# Side-chain replacements in a nanobody against a bacterial DUF3224 protein

A phenylalanine on a target loop was the most distinctive residue of the site, with much of the nanobody's CDR3 gathered around it. The target was a bacterial DUF3224 domain-containing protein, and the rest of the site lay mainly on its strands.

Target sequence: MSVRTMAILTIFCLSTWLTASAESGKETNMNTAQSQTEPRTRAKAKITVQNSEAKPYDQTVSPALVEIRLSETFTGGIDGESPVRALQVLRDDKSACLVSAQRFSGKLGGRQGTFVLQGSETVENGKIKATWFVIPGSGTSDLSGLRGEGGFDGDFGKGSDGWLDYWFE

Starting nanobody: EVQLVESGGGLVKPGGSLRLSCAASGFTLSKYASFWFRQAPGKEREFVSAIYSDGSTYYADSVKGRFTISRDNAKNSLYLQMNSLRAEDTAVYYCVTLIVSGHYGILYWGQGTLVTVSS

The two are predicted to dock like this:
């Protein structure tokens, strides 16, 4: 694994930080011509779980750590299938904290291809707060150059509503 | 409402056997991974056994060959057959299910059932 992977994460965190703090000083360029001039399209989907599997890999002390494997079906403006791997810290207070990666295959806004989403999720007081973004460079076929960010929410034990605000480079 | 209710604990002599039961309600047990954990007095909870949705099973080294996890889908119930019991198996045993929705799961714990192995 090259040092370039760390540089990608640094760029992502910096962009988020600059967006969160920007009211004055337009020199902080999420205003860059690429980000600010690209129209974004929102796609939405219902997300249903087809399979689930949790395998502990560190349960000798609390909190336990588990790997979760899922298959998901997306229906709507995001339409296709996505195997998921997640790593979750398991707490016994019904909260959740996890990260995930998944390859989507299907259509996004009518464009056929694949892409990879990286996700982060917390659950507190029964409310899901999840974000994900398209890994830059992961889009294929009609989705080449895809960028995007979004998330999902839902009630535990039911399907989820997801969205992606996307654009092309 | 998700519930897990354990039963079958009790006092047993070393070398004896017990079968723990866990009745699940409010969800389909076989859709998710289920576990037995135990906690001895003054110690942290420890993993005992797992059965995954595909039926594969896993055991802690300390119980391998002596304990058997199983599931009865018609009764929506999880079991732990404990053979060749030792004093160090004395603990409260918890039935646990990882219910998953979307990208995450929540552990649901039963109230526990006490197993005491003593002469």
């Amino acid at each position: 694994m090259s040092v370039r992977t760390m540089a990608i994460l640094t760029i992502f965190c910096l962009s988020t930080w600059l967006t969160a703090s920007a009211e004055s000083g337009k020199e902080t360029n999420m205003n860059t011509a690429q980000s600010q001039t690209e129209p974004r399209t929102r796609a939405k989907a219902k997300i249903t779980v087809q399979n689930s599997e949790a395998k502990p890999y560190d349960q000798t002390v609390s909190p336990a750590l588990v790997e979760i494997r899922l298959s998901e079906t997306f229906t709507g403006g995001i339409d296709g299938e996505s195997p998921v791997r997640a790593l979750q810290v398991l707490r016994d207070d019904k909260s959740a904290c996890l990260v995930s990666a998944q390859r989507f295959s299907g259509k996004l806004g009518g464009r056929q291809g694949t892409f990879v989403l990286q996700g982060s999720e917390t659950v507190e007081n029964g409310k899901i707060k999840a974000t994900w973004f398209v890994i830059p460079g992961s889009g294929t076929s009609d989705l080449s150059g895809l960028r995007g960010e979004g998330g999902f929410d839902g009630d535990f034990g039911k399907g989820s509503d997801g969205w992606l605000d996307y654009w092309f480079e | 409402e998700v519930q897990l209710v354990e039963s079958g604990g009790g006092l047993v002599k070393p070398g004896g056997s017990l079968r723990l039961s866990c009745a699940a309600s409010g969800f389909t047990l076989s859709k998710y991974a289920s576990f037995w954990f135990r906690q001895a007095p003054g110690k942290e909870r420890e993993f005992v056994s797992a059965i995954y949705s595909d039926g594969s099973t896993y055991y802690a080294d300390s119980v391998k060959g002596r304990f058997t996890i199983s599931r009865d889908n018609a009764k929506n119930s999880l079991y732990l057959q404990m053979n060749s019991l030792r004093a160090e198996d004395t603990a409260v045993y918890y039935c646990v299910t990882l219910i998953v929705s979307g990208h995450y799961g929540i552990l649901y714990w039963g109230q526990g059932t006490l197993v005491t192995v003593s002469s």

Numbering ran sequentially along each chain, without an antibody scheme. Initially, binder Ile99, Ser101, Tyr104, Ile106 and Tyr108 lay against that phenylalanine, Phe156. CDR1 and CDR2 met the target strand around Pro56, and framework Arg45 formed a salt bridge with target Asp92.

All structures and binding effects were computed, and none was tested experimentally. Each variant was built from and compared with the best design so far, called the reference.

## The CDR3 tip and base, with neighboring loops

The first variant was S53T+S101Q+G102N+H103K. Binder Ser53 and Gly102 had only grazed the target, while Ser101 touched target Phe156 and hydrogen-bonded to the Gly157 backbone. Binder His103 sat among target Glu72, Val84, Trp132 and Phe152, bonding to Gln102.

The variant was predicted to bind better and became the reference. Its Lys103 kept the Gln102 bond and formed a salt bridge with target Glu72. Asn102 hydrogen-bonded to target Ser160 and the backbone of Asp155, Gly157 and Gly159. Thr53 bonded to target Glu53, and Gln101 rested on target Phe156 and Gly157. A positive charge in an acidic pocket and an amide beside exposed backbone probably helped, although no replacement was isolated.

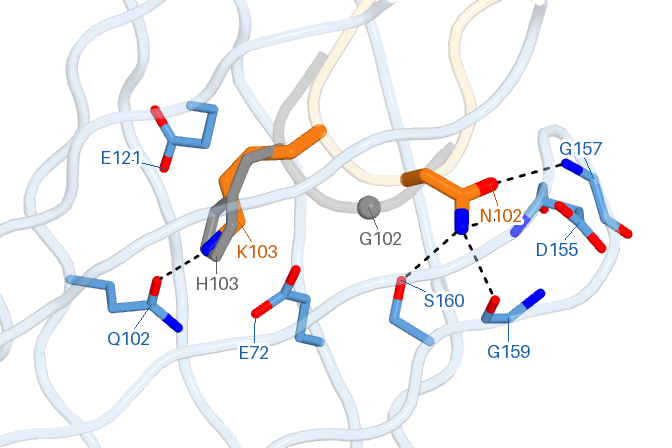
H103K and G102N (old side chains gray, new orange) with target residues in blue, including Glu72, Glu121, Asp155 and Ser160. Each close-up shows one of several predicted models, with close polar atoms joined by dashes; the text follows the consensus of the predictions, so the two can differ.

T53Y+L98R replaced the threonine bonded to target Glu53 and a leucine lying against target Ala54, Val66 and Leu90. It was inferior by the score. The binder shifted, with Tyr53 bonding to target Asn51 and Arg98 to target Ser52. These polar contacts may not have repaid the lost hydrophobic packing on Val66 and Leu90.

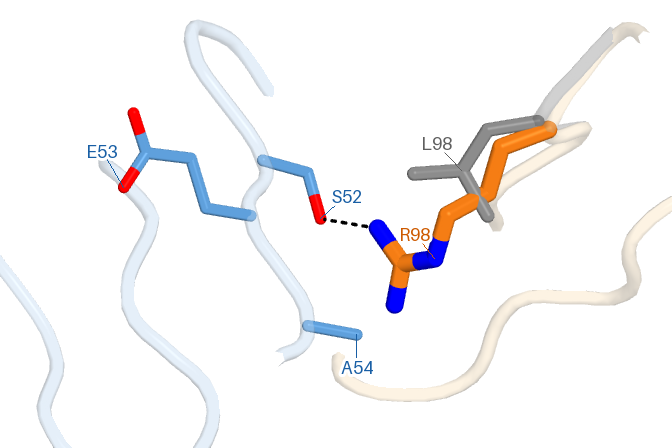
L98R near target Ser52, Glu53 and Ala54, with the old binder laid onto the new pose.

L98M+G105V changed the same leucine along with binder Gly105, whose backbone hydrogen-bonded to target Gln88. Predicted binding was far worse, and no reliable pose emerged. A branched valine might have crowded the close backbone approach to Gln88, but the methionine could also have been responsible.

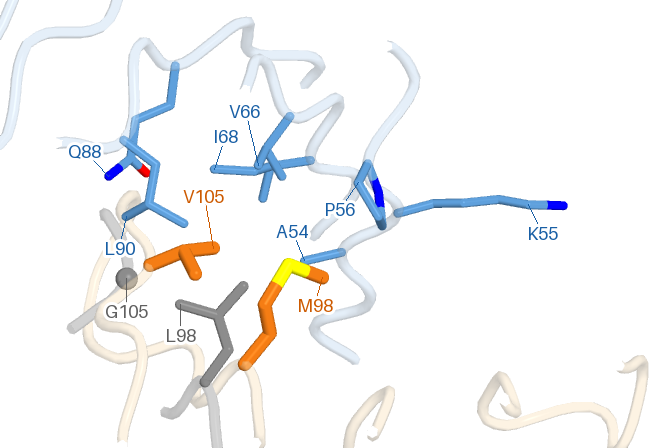
L98M and G105V with target Ala54, Val66, Gln88 and Leu90.

In Y52T+V100L+Q101H+K103Y, the outgoing Tyr52 had touched target Pro56, and Val100 had touched target Ser52, Ala54 and Ile68. Binder Gln101 had lain on the Phe156 loop, and Lys103 had paired with target Glu72. The variant was predicted to bind worse. In a shifted pose, Tyr103 packed broadly in the pocket and bonded to target Ser100 and Glu121, while Thr52 scarcely reached Pro56. The salt bridge was gone, suggesting that bulk was a poor substitute for charge, though the other replacements clouded this reading.

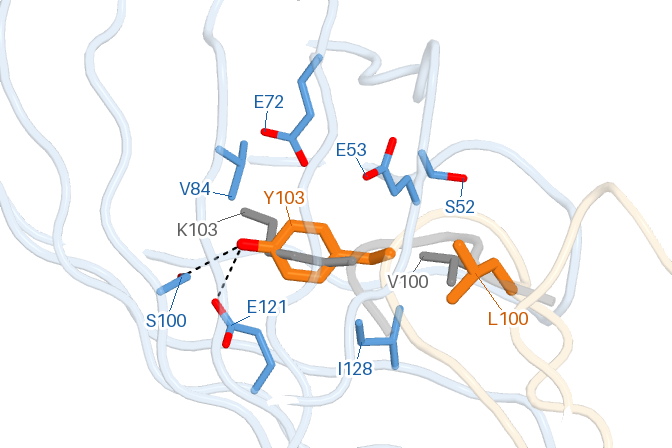
K103Y and V100L with target Ser52, Glu72, Ser100 and Glu121.

I99G+N102H+I106P+L107A altered both flanks of CDR3. The isoleucines had contacted target Phe156, the asparagine had bonded to the surrounding loop, and the leucine had met target Leu90 and Asp92. The variant was far inferior by the score and could not be placed with confidence. Glycine adds flexibility and proline restricts the backbone, so CDR3 may have lost its shape.

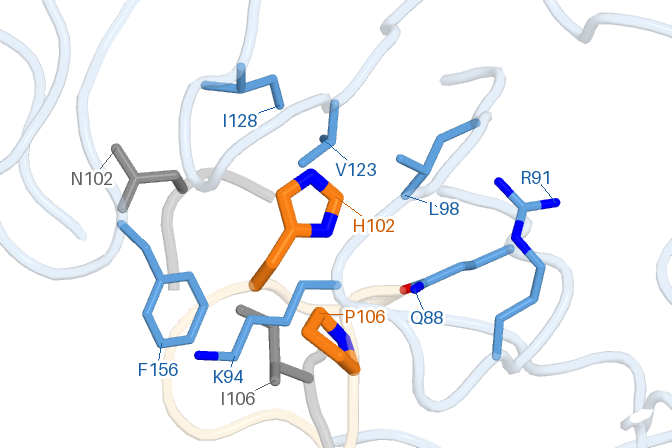
N102H and I106P near target Gln88, Lys94 and Phe156, with the variant laid onto the earlier design's pose.

## The Ser52 to Pro56 stretch and Phe156 loop of the target

Y52I exchanged the CDR2 tyrosine that rested on target Pro56. Predicted binding was about the same, and the reference was retained. Ile52 leaned on target Lys55 instead, and binder Phe47 regained a contact with target Gln59. The aromatic ring therefore seemed dispensable here.

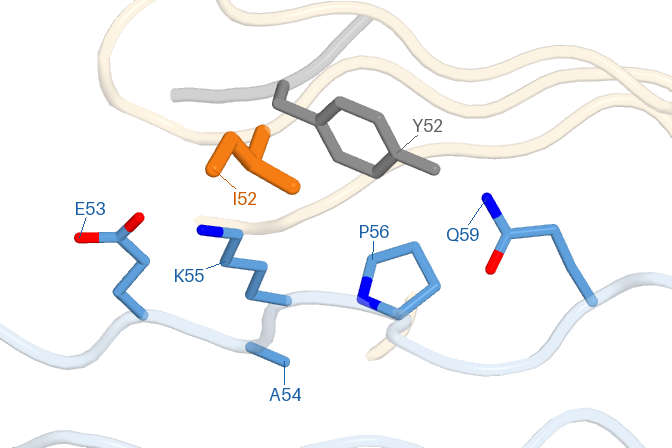
Y52I beside target Lys55, Pro56 and Gln59.

V100S+Q101F replaced the valine against target Ser52, Ala54 and Ile68 and the glutamine against target Phe156 and Gly157. This pair was predicted to bind far worse, with no dependable pose. Serine may have given up useful nonpolar packing, or phenylalanine may have fitted poorly beside the loop.

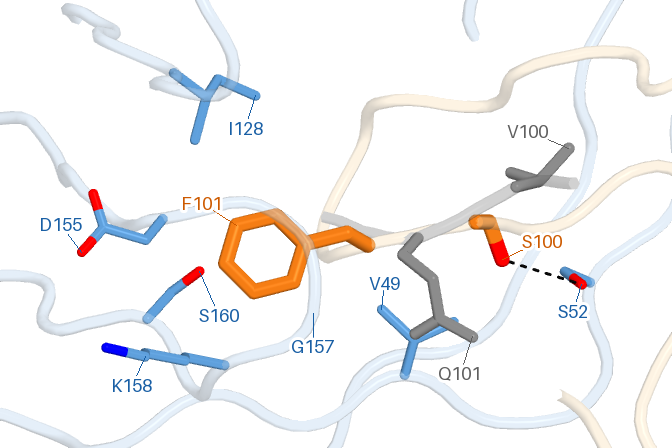
Q101F and V100S with target Val49, Ser52, Asp155 and Gly157.

K31H+A33N+Q101N+I106Y reached into CDR1, where Lys31 and Ala33 only brushed target Ser52 and Ala54. Binder Gln101 and Ile106 both touched target Phe156, and the latter also met target Lys94. By the score, the variant was inferior. Asn33 gained a bond to the target's Ala54 backbone and Asn101 kept the loop contacts, but Tyr106 left Phe156 and binder Leu98 left target Leu90. The lost packing plausibly outweighed the new bond.

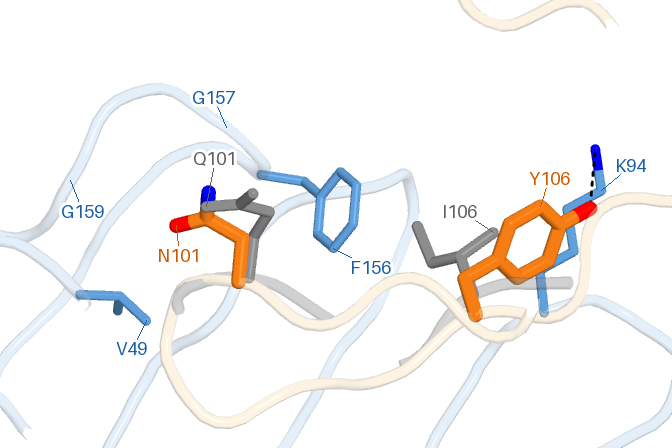
Q101N and I106Y with target Lys94, Phe156 and Gly157.

G105A+I106V added a methyl group to the glycine bonded to target Gln88 and trimmed the isoleucine touching target Lys94 and Phe156. It was superior by the score and was carried forward. Ala105 preserved the backbone bond, and Val106 kept Phe156 while releasing Lys94. Elsewhere, binder Thr53 gained packing and a backbone bond with target Glu53, and binder Leu98 reached target Pro56. Together, the small changes may have let the nanobody settle more closely.

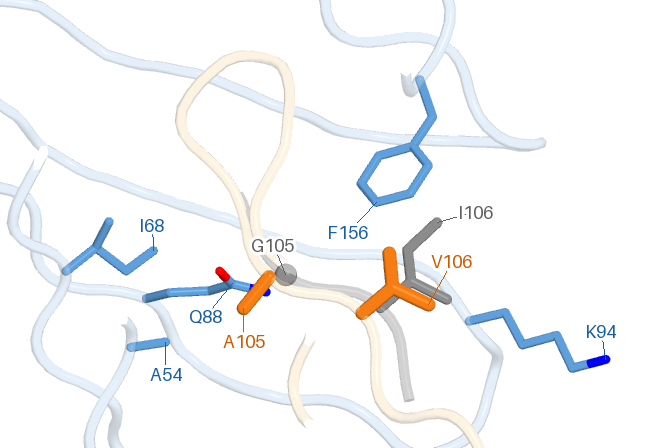
G105A and I106V with target Gln88, Lys94 and Phe156.

V100Y acted on a valine that now lay against target Ser52, Glu53 and Ala54, with a backbone hydrogen bond to Ser52. The variant was predicted to bind far worse and yielded no trustworthy pose. The space against this stretch was probably too tight for a tyrosine ring.

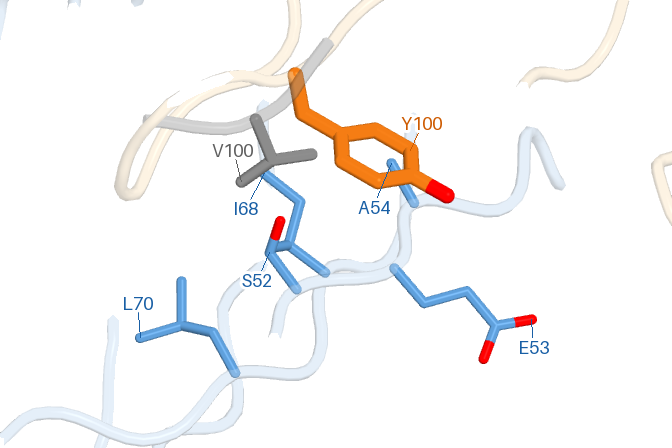
V100Y with target Ser52, Ala54, Ile68 and Leu70.

V100F put phenylalanine in place of the same valine, beside target Ser52 to Ala54. It was far inferior by the score, again without a reliable placement. Because phenylalanine lacks the hydroxyl of tyrosine, ring size was the likelier problem in both variants.

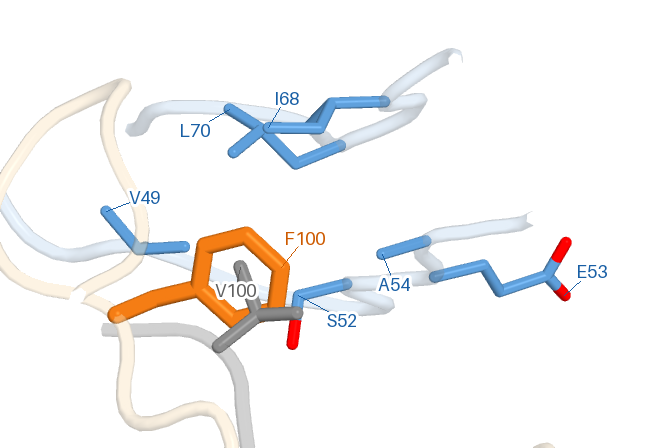
V100F with target Val49, Ser52, Ala54 and Ile68.

## The target's Glu72 pocket and adjoining loop

N102G+K103H restored two starting residues. In the reference, Asn102 bonded to the target loop from Asp155 to Ser160, and Lys103 formed salt bridges with target Glu72 and Glu121. The reversion was predicted to bind far worse. Gly102 made almost no contact, and His103 touched only target Val49 and Phe152. Glycine has no side chain to bond with and histidine is mostly uncharged at neutral pH, which supported the inference that the amide and charge mattered as a pair.

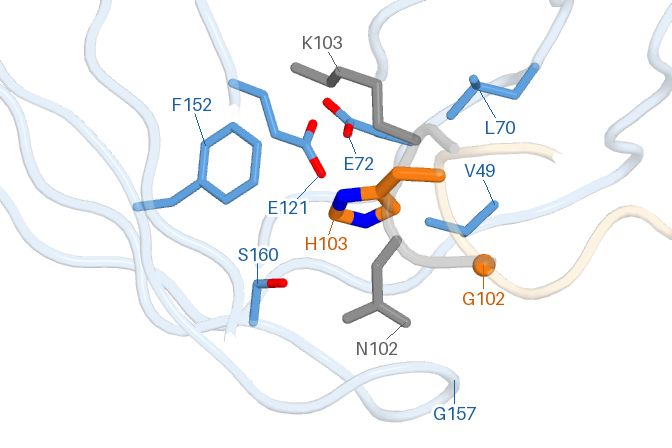
K103H and N102G with target Glu72, Glu121, Phe152 and Ser160.

Q101E+K103T replaced the glutamine on target Phe156 and Gly157 and the lysine between the pocket glutamates. The score placed it below the reference. Thr103 reached only target Leu70, and Glu101 kept only target Phe156. Threonine, short and neutral, could not reproduce the salt bridges, and an added negative charge near an acidic site may have compounded the loss.

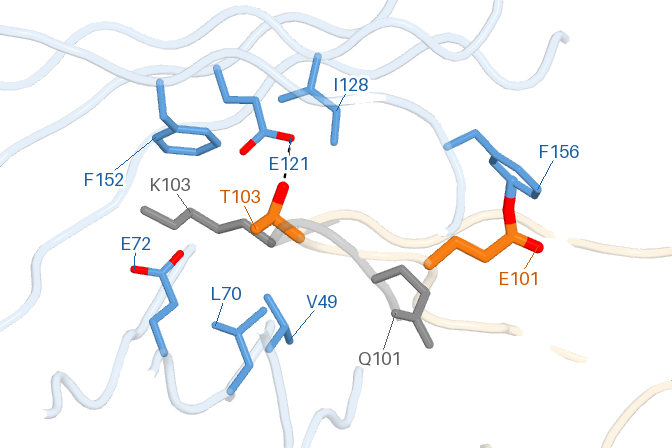
K103T and Q101E with target Leu70, Glu72, Glu121 and Phe156.

Y52V+N102L removed the tyrosine, by then resting on target Lys55, and the asparagine bonded to the Phe156 loop. Binding was predicted to be worse. Leu102 packed against that loop and target Ile128 but made no hydrogen bonds. Val52 touched target Met1, and binder Thr53 lost its hold on target Glu53. Leucine resembles asparagine in size, so the missing polar group was a plausible cause, as was the disturbance in CDR2.

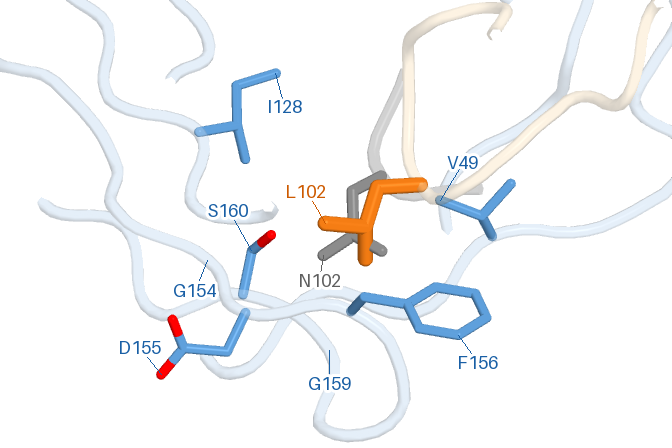
N102L with target Ile128, Asp155, Phe156 and Gly159.

## The CDR3 flanks and the strands beneath the tip

L107A shortened a binder leucine that lay against target Leu90. This variant was predicted to bind better and became the reference. Ala107 hardly reached Leu90, while binder Val100 gained contact with target Ile68 and Lys103 lost contact with target Leu70. These contacts did not clearly explain the gain. The result did suggest that L107A had not been the harmful part of I99G+N102H+I106P+L107A.

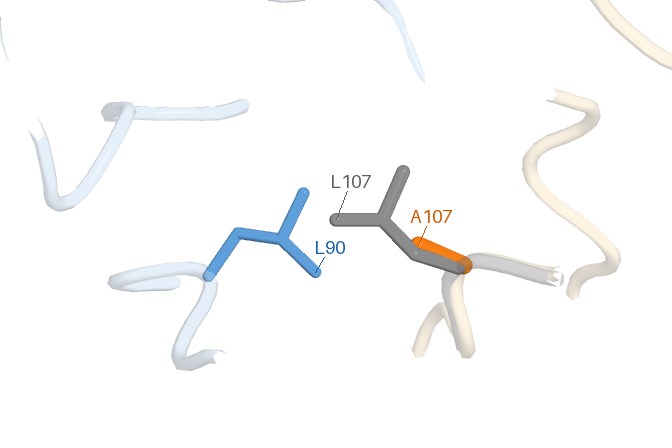
L107A beside target Leu90.

V100P replaced the valine that touched target Ser52, Glu53, Ala54 and Ile68 and bonded through its backbone to Ser52. It proved far inferior by the score. Pro100 still lay on Ser52 to Ala54 but lost Ile68 and the hydrogen bond, and binder Thr53 lost its backbone bond to target Glu53. Proline's rigid backbone and missing amide hydrogen probably spoiled the fit, despite new bonds from binder Tyr52 to target Pro56 and Gln59.

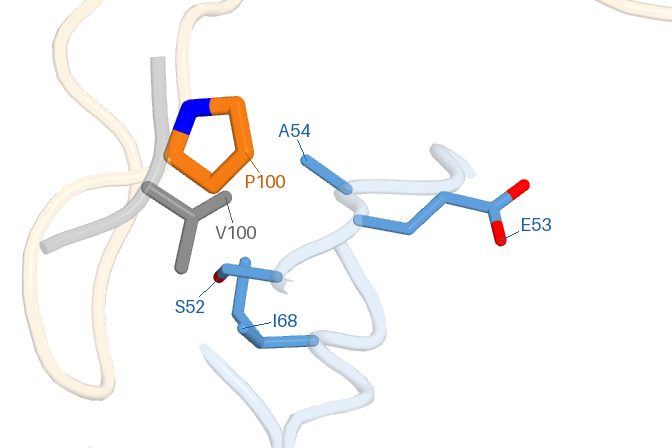
V100P with target Ser52, Glu53, Ala54 and Ile68.

T53E+N102T+K103W+V106S changed residues that had engaged, respectively, the target's Glu53, loop backbone, pocket glutamates and Phe156. It was predicted to bind worse. Trp103 packed widely and hydrogen-bonded to target Glu72, but formed no salt bridge. Thr102 lost the loop bonds, Ser106 had no stable contact, and the new glutamate only grazed target Ala54, perhaps repelled by target Glu53. As with tyrosine at binder position 103, a fuller pocket apparently did not offset the accompanying losses.

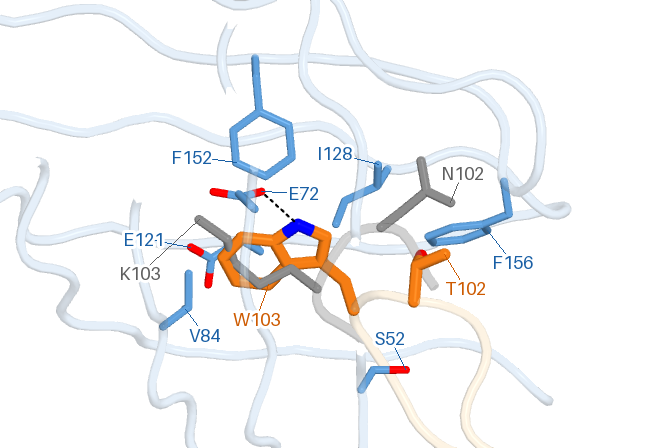
K103W and N102T with target Ser52, Glu72, Glu121 and Phe156.

F35R+L98Y+Y104F+Y108K involved binder Phe35, on target Pro56, and binder Leu98, on target Ala54, Pro56 and Leu90. Binder Tyr104 had lain among target Leu98, Val123, Ile128 and Phe156, whereas Tyr108 only skimmed Phe156. The variant was far inferior by the score, and its pose was uncertain. Charge and bulk on the nonpolar patch around Pro56 may have been responsible, but the replacements could not be judged separately.

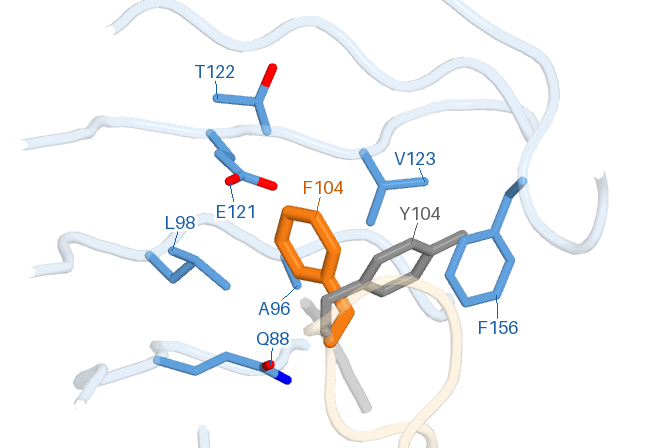
Y104F with target Leu98, Glu121, Val123 and Phe156.

## The interface as a whole

The best design was the reference established by L107A, carrying S53T+S101Q+G102N+H103K+G105A+I106V+L107A. It was predicted to bind far better than the starting nanobody, and its interface was modeled with moderate confidence.

Final sequence: EVQLVESGGGLVKPGGSLRLSCAASGFTLSKYASFWFRQAPGKEREFVSAIYTDGSTYYADSVKGRFTISRDNAKNSLYLQMNSLRAEDTAVYYCVTLIVQNKYAVAYWGQGTLVTVSS

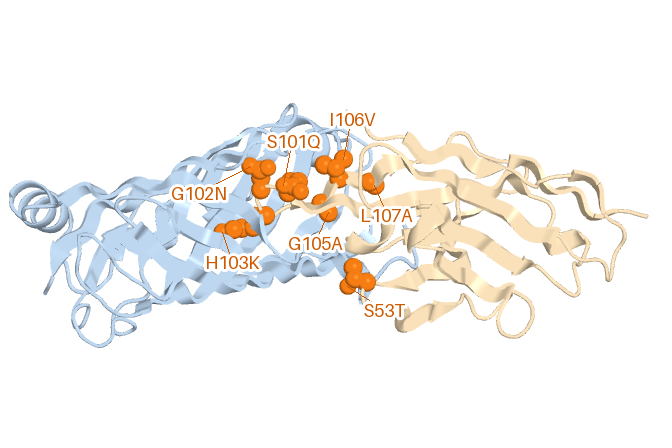
The final complex, with the target pale blue, the binder pale orange and side chains that differ from the start as orange spheres.

The predictions favored an interface carried by CDR3. At its tip, they preferred a long, positive lysine at binder position 103, reaching target Glu72 and Glu121, together with an asparagine at 102 that bonded to the target's Asp155 to Ser160 loop. Binder position 100 suited a compact valine with its backbone free to bond to target Ser52. Small nonpolar residues were favored at binder positions 105 to 107, with Ala105 keeping the bond to target Gln88.

Binder Ile99, Gln101, Tyr104 and Val106 surrounded target Phe156, while binder Phe35 and Leu98 covered the nonpolar patch at target Pro56. Binder Thr53 and Arg45 supplied polar links to target Glu53 and Asp92. None of these was varied alone, so their individual value remained uncertain. Binder position 52 accepted either tyrosine or isoleucine.

The clearest things to avoid were aromatic rings or proline at binder position 100. On the weaker evidence of combined replacements, the predictions also disfavored losing the charge at 103 or the amide at 102, replacing the leucine at 98, and placing valine at 105 or tyrosine, serine or proline at 106.